Researcher: The target is the starvation-inducible DNA-binding protein from Bacteroidota: MKTNIGINEAGRKAVSDELAKLLADEFILYTKTRNAHWNIEGADFHTVHVFFESQYQQLEEVVDGVAERMRKIGHYAPATLTQFLQLTHLTEKLENGNNSQGYIKELLADHESIIMFLRGNITPFAEKYQDMGSSDYLTQLLETHEEMAWMLRAHLTK

The starting minibinder is: QPLSEYSEQEQRVAARIRERQREREELFGEPDDDPKLQRYAAMSDEELLQVIRRQLRRPARSQ

Here is the predicted structure of the unmutated complex.
Amino acid sequence: MKTNIGINEAGRKAVSDELAKLLADEFILYTKTRNAHWNIEGADFHTVHVFFESQYQQLEEVVDGVAERMRKIGHYAPATLTQFLQLTHLTEKLENGNNSQGYIKELLADHESIIMFLRGNITPFAEKYQDMGSSDYLTQLLETHEEMAWMLRAHLTK
Amino acid sequence: QPLSEYSEQEQRVAARIRERQREREELFGEPDDDPKLQRYAAMSDEELLQVIRRQLRRPARSQ
Repeated sequence: MKTNIGINEAGRKAVSDELAKLLADEFILYTKTRNAHWNIEGADFHTVHVFFESQYQQLEEVVDGVAERMRKIGHYAPATLTQFLQLTHLTEKLENGNNSQGYIKELLADHESIIMFLRGNITPFAEKYQDMGSSDYLTQLLETHEEMAWMLRAHLTK
Repeated sequence: QPLSEYSEQEQRVAARIRERQREREELFGEPDDDPKLQRYAAMSDEELLQVIRRQLRRPARSQ
């Protein structure tokens, strides 16, 4: 059955293609936040261990929401690790040890990359592809990522 | 053209874009097929930083 939600097929396809890239980024960020949670060491272990857990739990909800947004506009979500690695704009390599500062800096940079991606799509989703619903959804994610980035940034010494 | 004119956030985003380009080549042995990322790869650092600045300054809920 065709999706009939007031957006033409070309627009839904264009939005879906960008959401697939976002989903890949969110899943990679989720995985990297779990890595930080699993492998953190140091005097601040307990505090940051719990903090990273709270963040990947938020990201788990975000991942699910992005995939379901794709479904809501009539497209299947990619769901293999190979597809995520091919689509993501994030990196998997960590050049830091297992300390909180290194993980926090890496995760902050990833949130900032996603924030840029979101800002670059909010207006085109609404104006070019006529999908105000997806545009508003990205705006909500932008606020979520900005809050999460703030929480990460607050852990960095000046 | 001096990098000091750009915020730390703008510089980190640009550096991450360049790092991803290197990592993708290493992992898959082929260039990124996303047209936006291909355009970034062709840009000078100054051009990329200007694009990033413009995107980070876009109003999120102006309409």

All structures and effects on binding here are computed predictions, not measurements.

The first variant puts phenylalanine in place of the binder's Arg12, asparagine in place of Arg20 and isoleucine in place of Leu56. The starting design has no reliable docking position, so their contacts are unknown. Is complex formation favoured or disfavoured?

Modeller: Disfavoured, by prediction. This variant does not settle on the target either, so the starting design remains our reference.

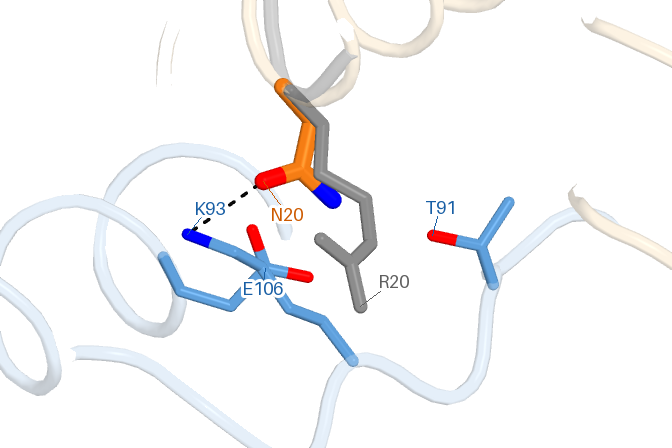
Asparagine in place of Arg20 near target Thr91, Lys93 and Glu106, old binder overlaid on the new pose, with old side chains gray, new ones orange and target residues blue. Dashes in these pictures mark polar contacts in a single prediction; the description keeps to bonds found in a majority of the models.

Researcher: With leucine in place of Arg24, in the first helix, is the binder tighter or looser?

Modeller: Looser, as modelled. Neither version docks convincingly, so no contacts explain it.

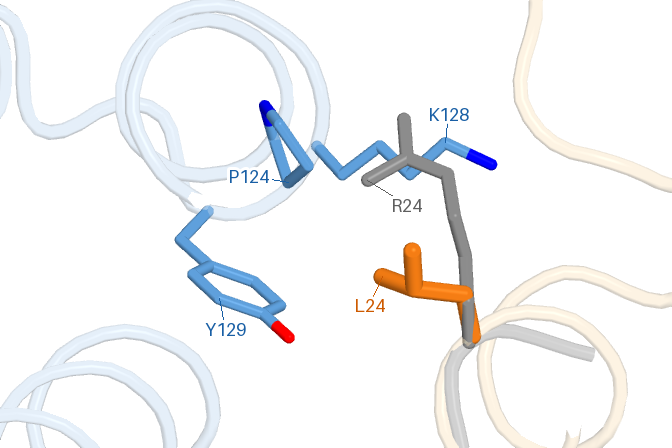
Leucine in place of Arg24, old binder overlaid, near target Pro124, Lys128 and Tyr129.

Researcher: Would one anticipate poorer binding with tyrosine in place of Arg16, in the same helix?

Modeller: Yes, weaker binding is anticipated. The aromatic ring brings no defined binding mode.

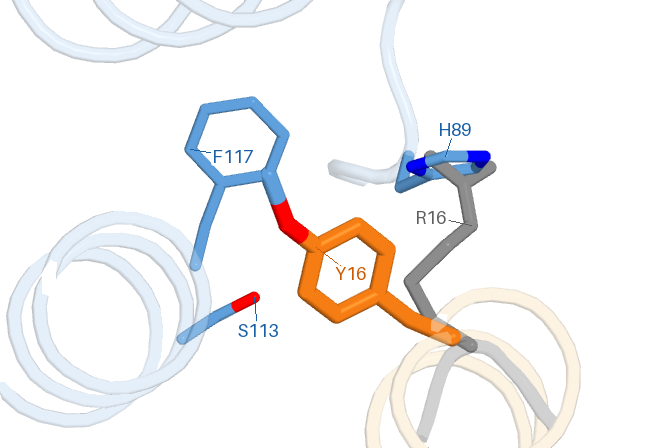
Tyrosine in place of Arg16, old binder overlaid, near target His89, Ser113 and Phe117.

Researcher: Does lysine in place of Glu19, a charge reversal, cost us anything?

Modeller: Yes, a loss of binding is predicted, with the placement still uncertain.

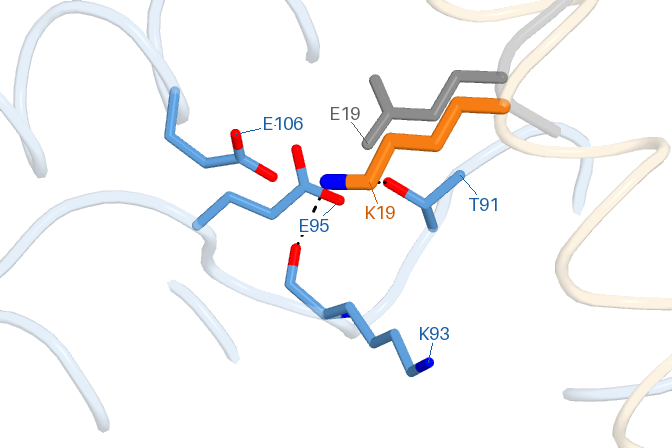
Lysine in place of Glu19, near target Thr91, Lys93, Glu95 and Glu106.

Researcher: Do threonine in place of Ile17, tyrosine in place of Arg20 and proline in place of Glu23 favour the complex?

Modeller: They are predicted to disfavour it, and no dependable pose emerges. Proline may disrupt the first helix, though its effect is not isolated.

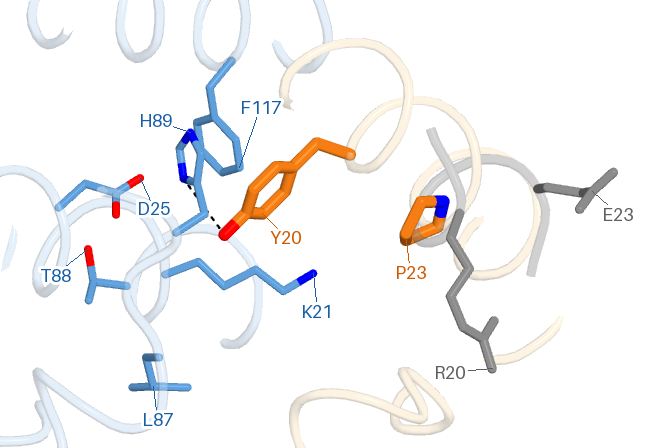
Tyrosine and proline in place of Arg20 and Glu23, old binder overlaid, near target Lys21, Thr88 and His89.

Researcher: Take glutamate in place of Arg20, arginine in place of Lys36 and serine in place of Ala60. Tighter or looser?

Modeller: Looser in the prediction, again without an interface firm enough to interpret.

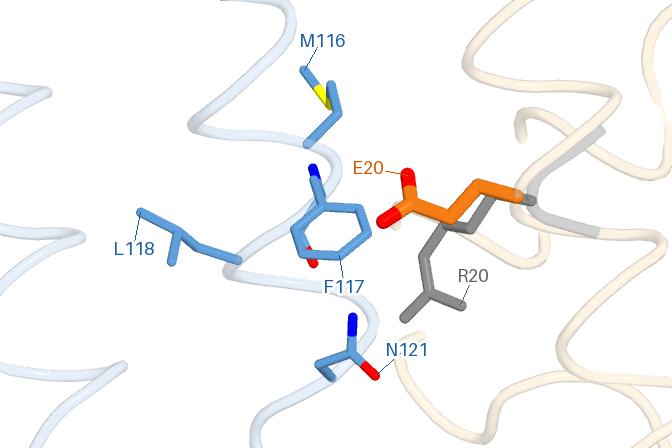
Glutamate in place of Arg20, old binder overlaid, near target Met116, Phe117 and Asn121.

Researcher: Should we expect poorer binding from tyrosine in place of Arg20 on its own?

Modeller: Yes, weaker binding is expected. The docking stays unresolved, but this time the loss belongs to position 20 alone.

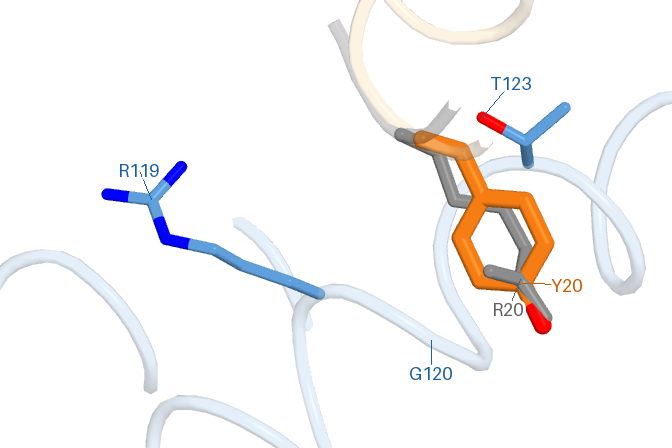
Tyrosine in place of Arg20, old binder overlaid, near target Arg119, Gly120 and Thr123.

Researcher: Is there a cost to tyrosine in place of Phe28, methionine in place of Ile52 and lysine in place of Gln55?

Modeller: Yes, computed binding falls. With no trustworthy pose, the cause is unclear.

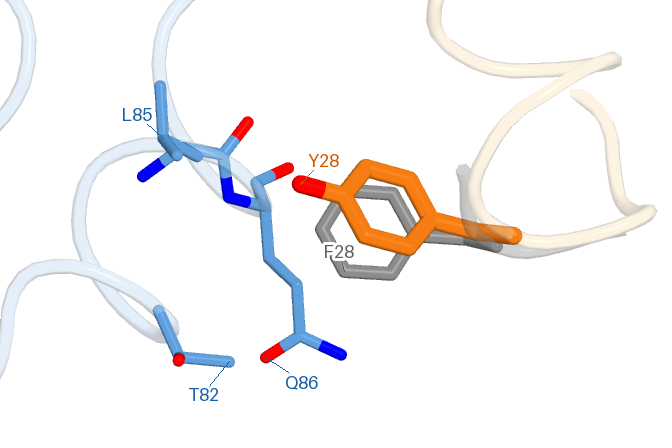
Tyrosine in place of Phe28, old binder overlaid, near target Thr82, Leu85 and Gln86.

Researcher: Is complex formation favoured or disfavoured by asparagine in place of Arg16?

Modeller: Strongly favoured, by prediction, and this becomes the reference. The binder now docks confidently, with Asn16 resting against the target's Thr91 and hydrogen-bonding to its Glu106. Since tyrosine did not help here, removing the charge seems insufficient. A short polar side chain probably lets the helix approach where bulkier ones cannot.

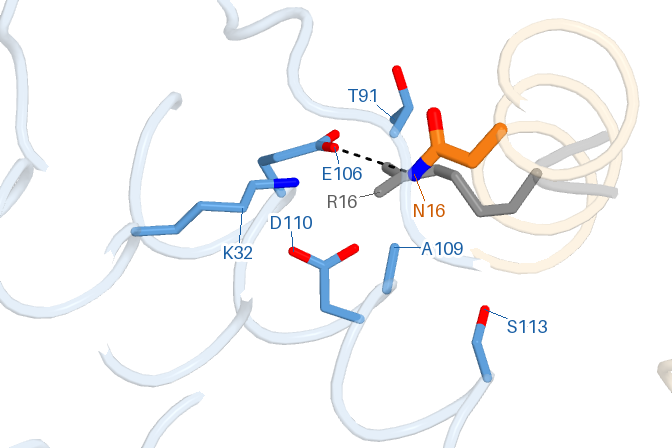
Asparagine in place of Arg16, near target Thr91, Glu106, Ala109 and Ser113.

Researcher: The binder's Glu5 lies in a loop and makes no lasting target contact. Is aspartate in its place tighter or looser?

Modeller: Neither; predicted affinity roughly matches the reference, which stays. Aspartate is also uninvolved, so shortening the acid probably matters little.

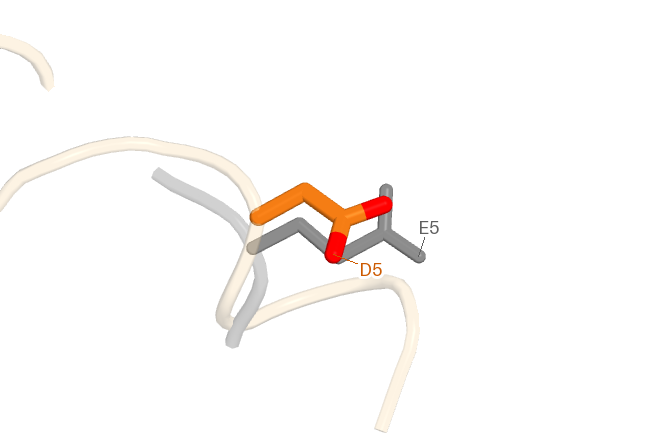
Aspartate in place of Glu5, with no target residue close enough to draw.

Researcher: Next come aspartate in place of Glu19, leucine in place of Arg20 and glutamine in place of Glu23. Glu19 touches the target's Thr91 and forms a salt bridge with Lys93. Arg20 lies along His89 to Thr91 and hydrogen-bonds to the backbone of Leu85 and Thr88. Glu23 bonds to Thr91 and the backbone of Glu92 and Lys93. Would one anticipate poorer binding?

Modeller: Yes, far weaker binding is anticipated, and the defined pose disappears. This target loop seems to need polar partners: leucine's side chain cannot hydrogen-bond, aspartate has less reach and glutamine lacks the charge. Their separate shares are unknown.

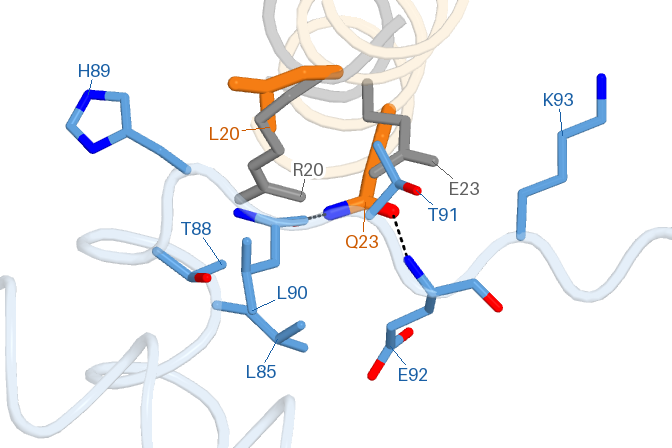
Glutamine and leucine in place of Glu23 and Arg20, near target Leu85 and Thr88 through Lys93.

Researcher: Consider aspartate in place of Gln9, tyrosine in place of Lys36 and methionine in place of Leu37. Gln9 touches the target's Leu108 and bonds to the Lys105 backbone. In the second helix, Lys36 only grazes Gly120 and Asn121, while Leu37 meets His89. Does this cost us anything?

Modeller: No, it gains predicted binding and becomes the reference. Tyr36 lies against His89 and Phe117 and hydrogen-bonds to the Phe117 backbone. Met37 keeps the His89 contact, while Asp9 sits against the like-charged Glu112. The binder's Arg20 also gains packing on Thr88, and its Asp34 meets Lys21 and is no longer near the like-charged Glu18. Tyrosine's fit among the target's rings is a plausible reason, but no variant isolates it.

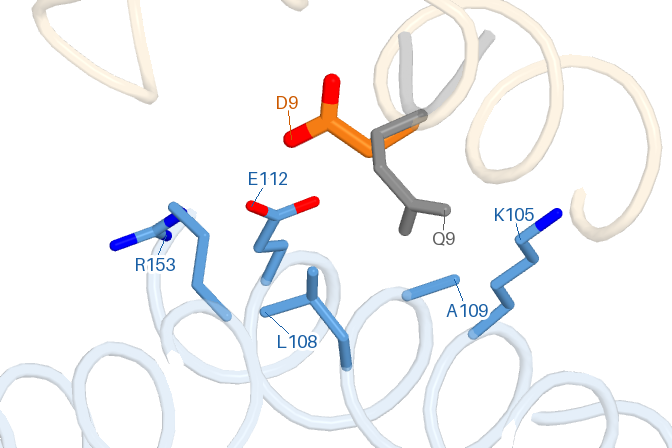
Aspartate in place of Gln9, near target Lys105, Leu108 and Glu112.

Researcher: Now valine in place of Arg12, proline in place of Asp33 and alanine in place of Val51. Arg12 touches the target's Ala109 and the like-charged Lys105, and forms a salt bridge with Glu106. The others make no persistent contact. Is the complex favoured or disfavoured?

Modeller: Favoured, as computed, making this the reference. Val12 keeps only the Ala109 contact, Pro33 and Ala51 stay off the target, and the binder's Leu56 backbone gains a hydrogen bond to Arg119. Relieving repulsion with a compact side chain may outweigh the lost salt bridge, although the other substitutions could help by shaping the binder.

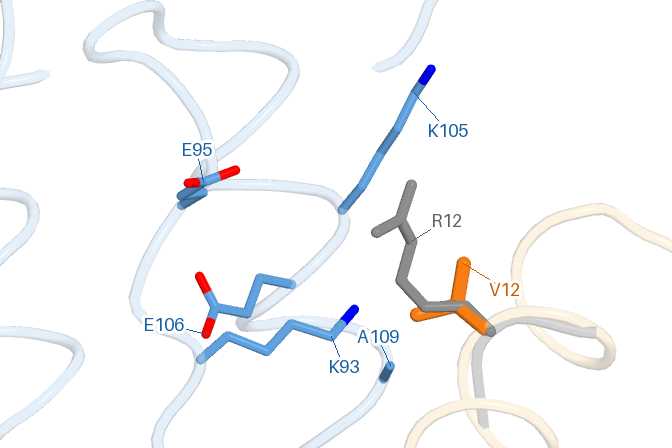
Valine in place of Arg12, near target Lys105, Glu106 and Ala109.

Researcher: What about lysine in place of Asp9, tyrosine in place of Met37 and valine in place of Tyr40? Asp9 contacts the target's Leu108 and Glu112, Met37 contacts His89, and Tyr40 covers Met116. Tighter or looser?

Modeller: Far looser, as modelled, and the docking becomes uncertain. Lysine might seem a natural partner for Glu112, but the target's Arg153 is nearby too. Valine may leave Met116 uncovered, or tyrosine may crowd His89; these possibilities cannot be separated.

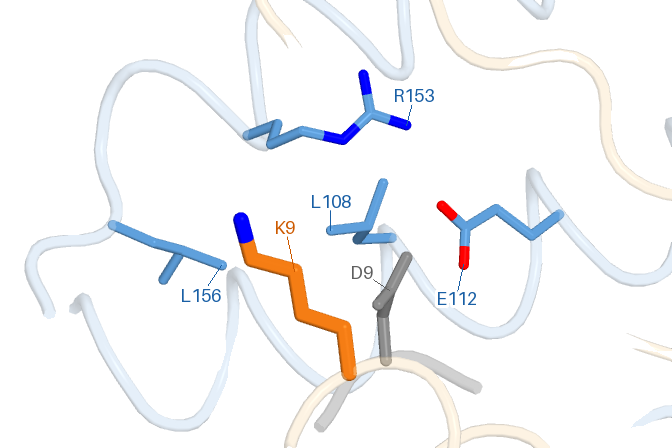
Lysine in place of Asp9, near target Leu108, Glu112 and Arg153.

Researcher: Glu46, in the binder's third helix, has no regular target partner. Would one anticipate poorer binding with glutamine in its place?

Modeller: No, comparable binding is anticipated, so the reference stands. Gln46 also stays clear of the target. The binder's Glu19 regains a salt bridge with Lys93, without evident benefit.

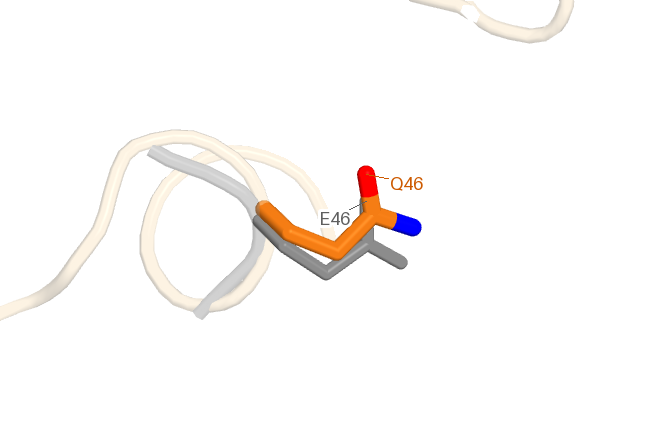
Glutamine in place of Glu46, with no target residue close enough to draw.

Researcher: Take isoleucine in place of both Glu19 and Leu56, and methionine in place of Arg57. Glu19 touches the target's Thr91. Leu56 rests on Glu112, Ile115 and Met116, its backbone bonded to Arg119, and Arg57 lies against Arg119 despite their like charges. Is there a cost?

Modeller: Yes, a large predicted loss. Ile19 still touches Thr91, but Ile56 loses Ile115 and the Arg119 bond, and Met57 leaves the interface. The binder's Glu23 loses its Thr91 packing and Glu92 bond, and Asp9 its Glu112 packing. New contacts from Arg20 to the Leu90 backbone and Gln55 to Arg119 apparently cannot compensate. Isoleucine's branching near the backbone may fit position 56 poorly, but it is never tested alone.

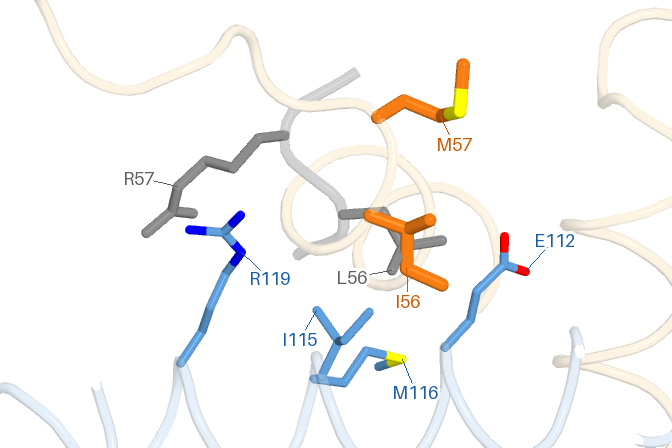
Isoleucine and methionine in place of Leu56 and Arg57, near target Glu112, Ile115, Met116 and Arg119.

Researcher: Arg61, in the binder's tail, holds no stable contact. Does proline in its place favour or disfavour the complex?

Modeller: Neither; predicted formation is essentially unaffected, and the reference is kept. Proline makes no lasting contact either, which probably explains the tolerance.

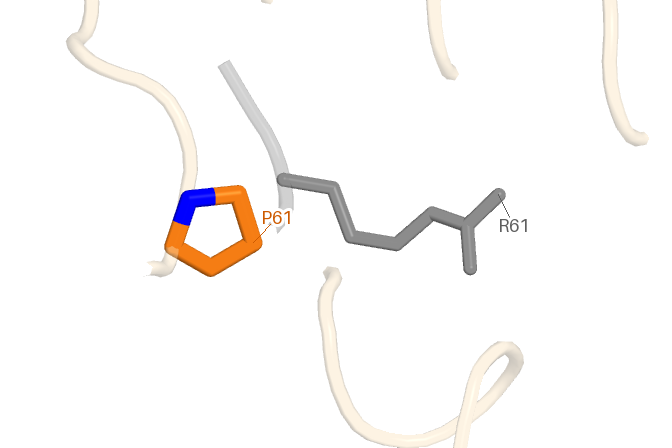
Proline in place of Arg61, with no target residue close enough to draw.

Researcher: Which design is best overall, and what does this target want?

Modeller: The best carries Asp9, Val12, Asn16, Pro33, Tyr36, Met37 and Ala51, and is predicted to bind far better than the start: QPLSEYSEDEQVVAANIRERQREREELFGEPDPDPYMQRYAAMSDEELLQAIRRQLRRPARSQ

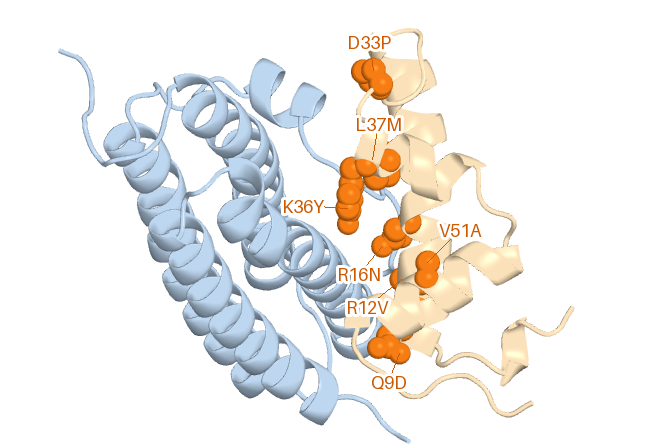
The final complex, target pale blue and binder pale orange, with side chains that differ from the start as orange spheres.

Modeller: The predictions favour a short polar residue at binder position 16, the only substitution shown to help alone. In the final model, Asn16 touches the target's Thr91 and bonds to Lys93. Arg20 and Glu23 hydrogen-bond along the same loop, with Glu19 alongside.

Nonpolar and aromatic side chains supply much of the packing: binder Val12 and Val13 on target Ala109, Leu27 and Phe28 on Leu85, Tyr36 on His89 and Phe117, Met37 on His89, and Tyr40, Ile52 and Leu56 around Met116. Binder Glu8, Asp34 and Arg58 add salt bridges to Lys105, Lys21 and Glu112, respectively.

The predictions argue against bulk at position 16 and against replacing Arg20 or Glu19. Combinations that disturb Tyr40 or Leu56 also fare badly, even when they remove a like-charge pairing. The substitutions tried at 5, 46 and 61, away from the interface, make little difference.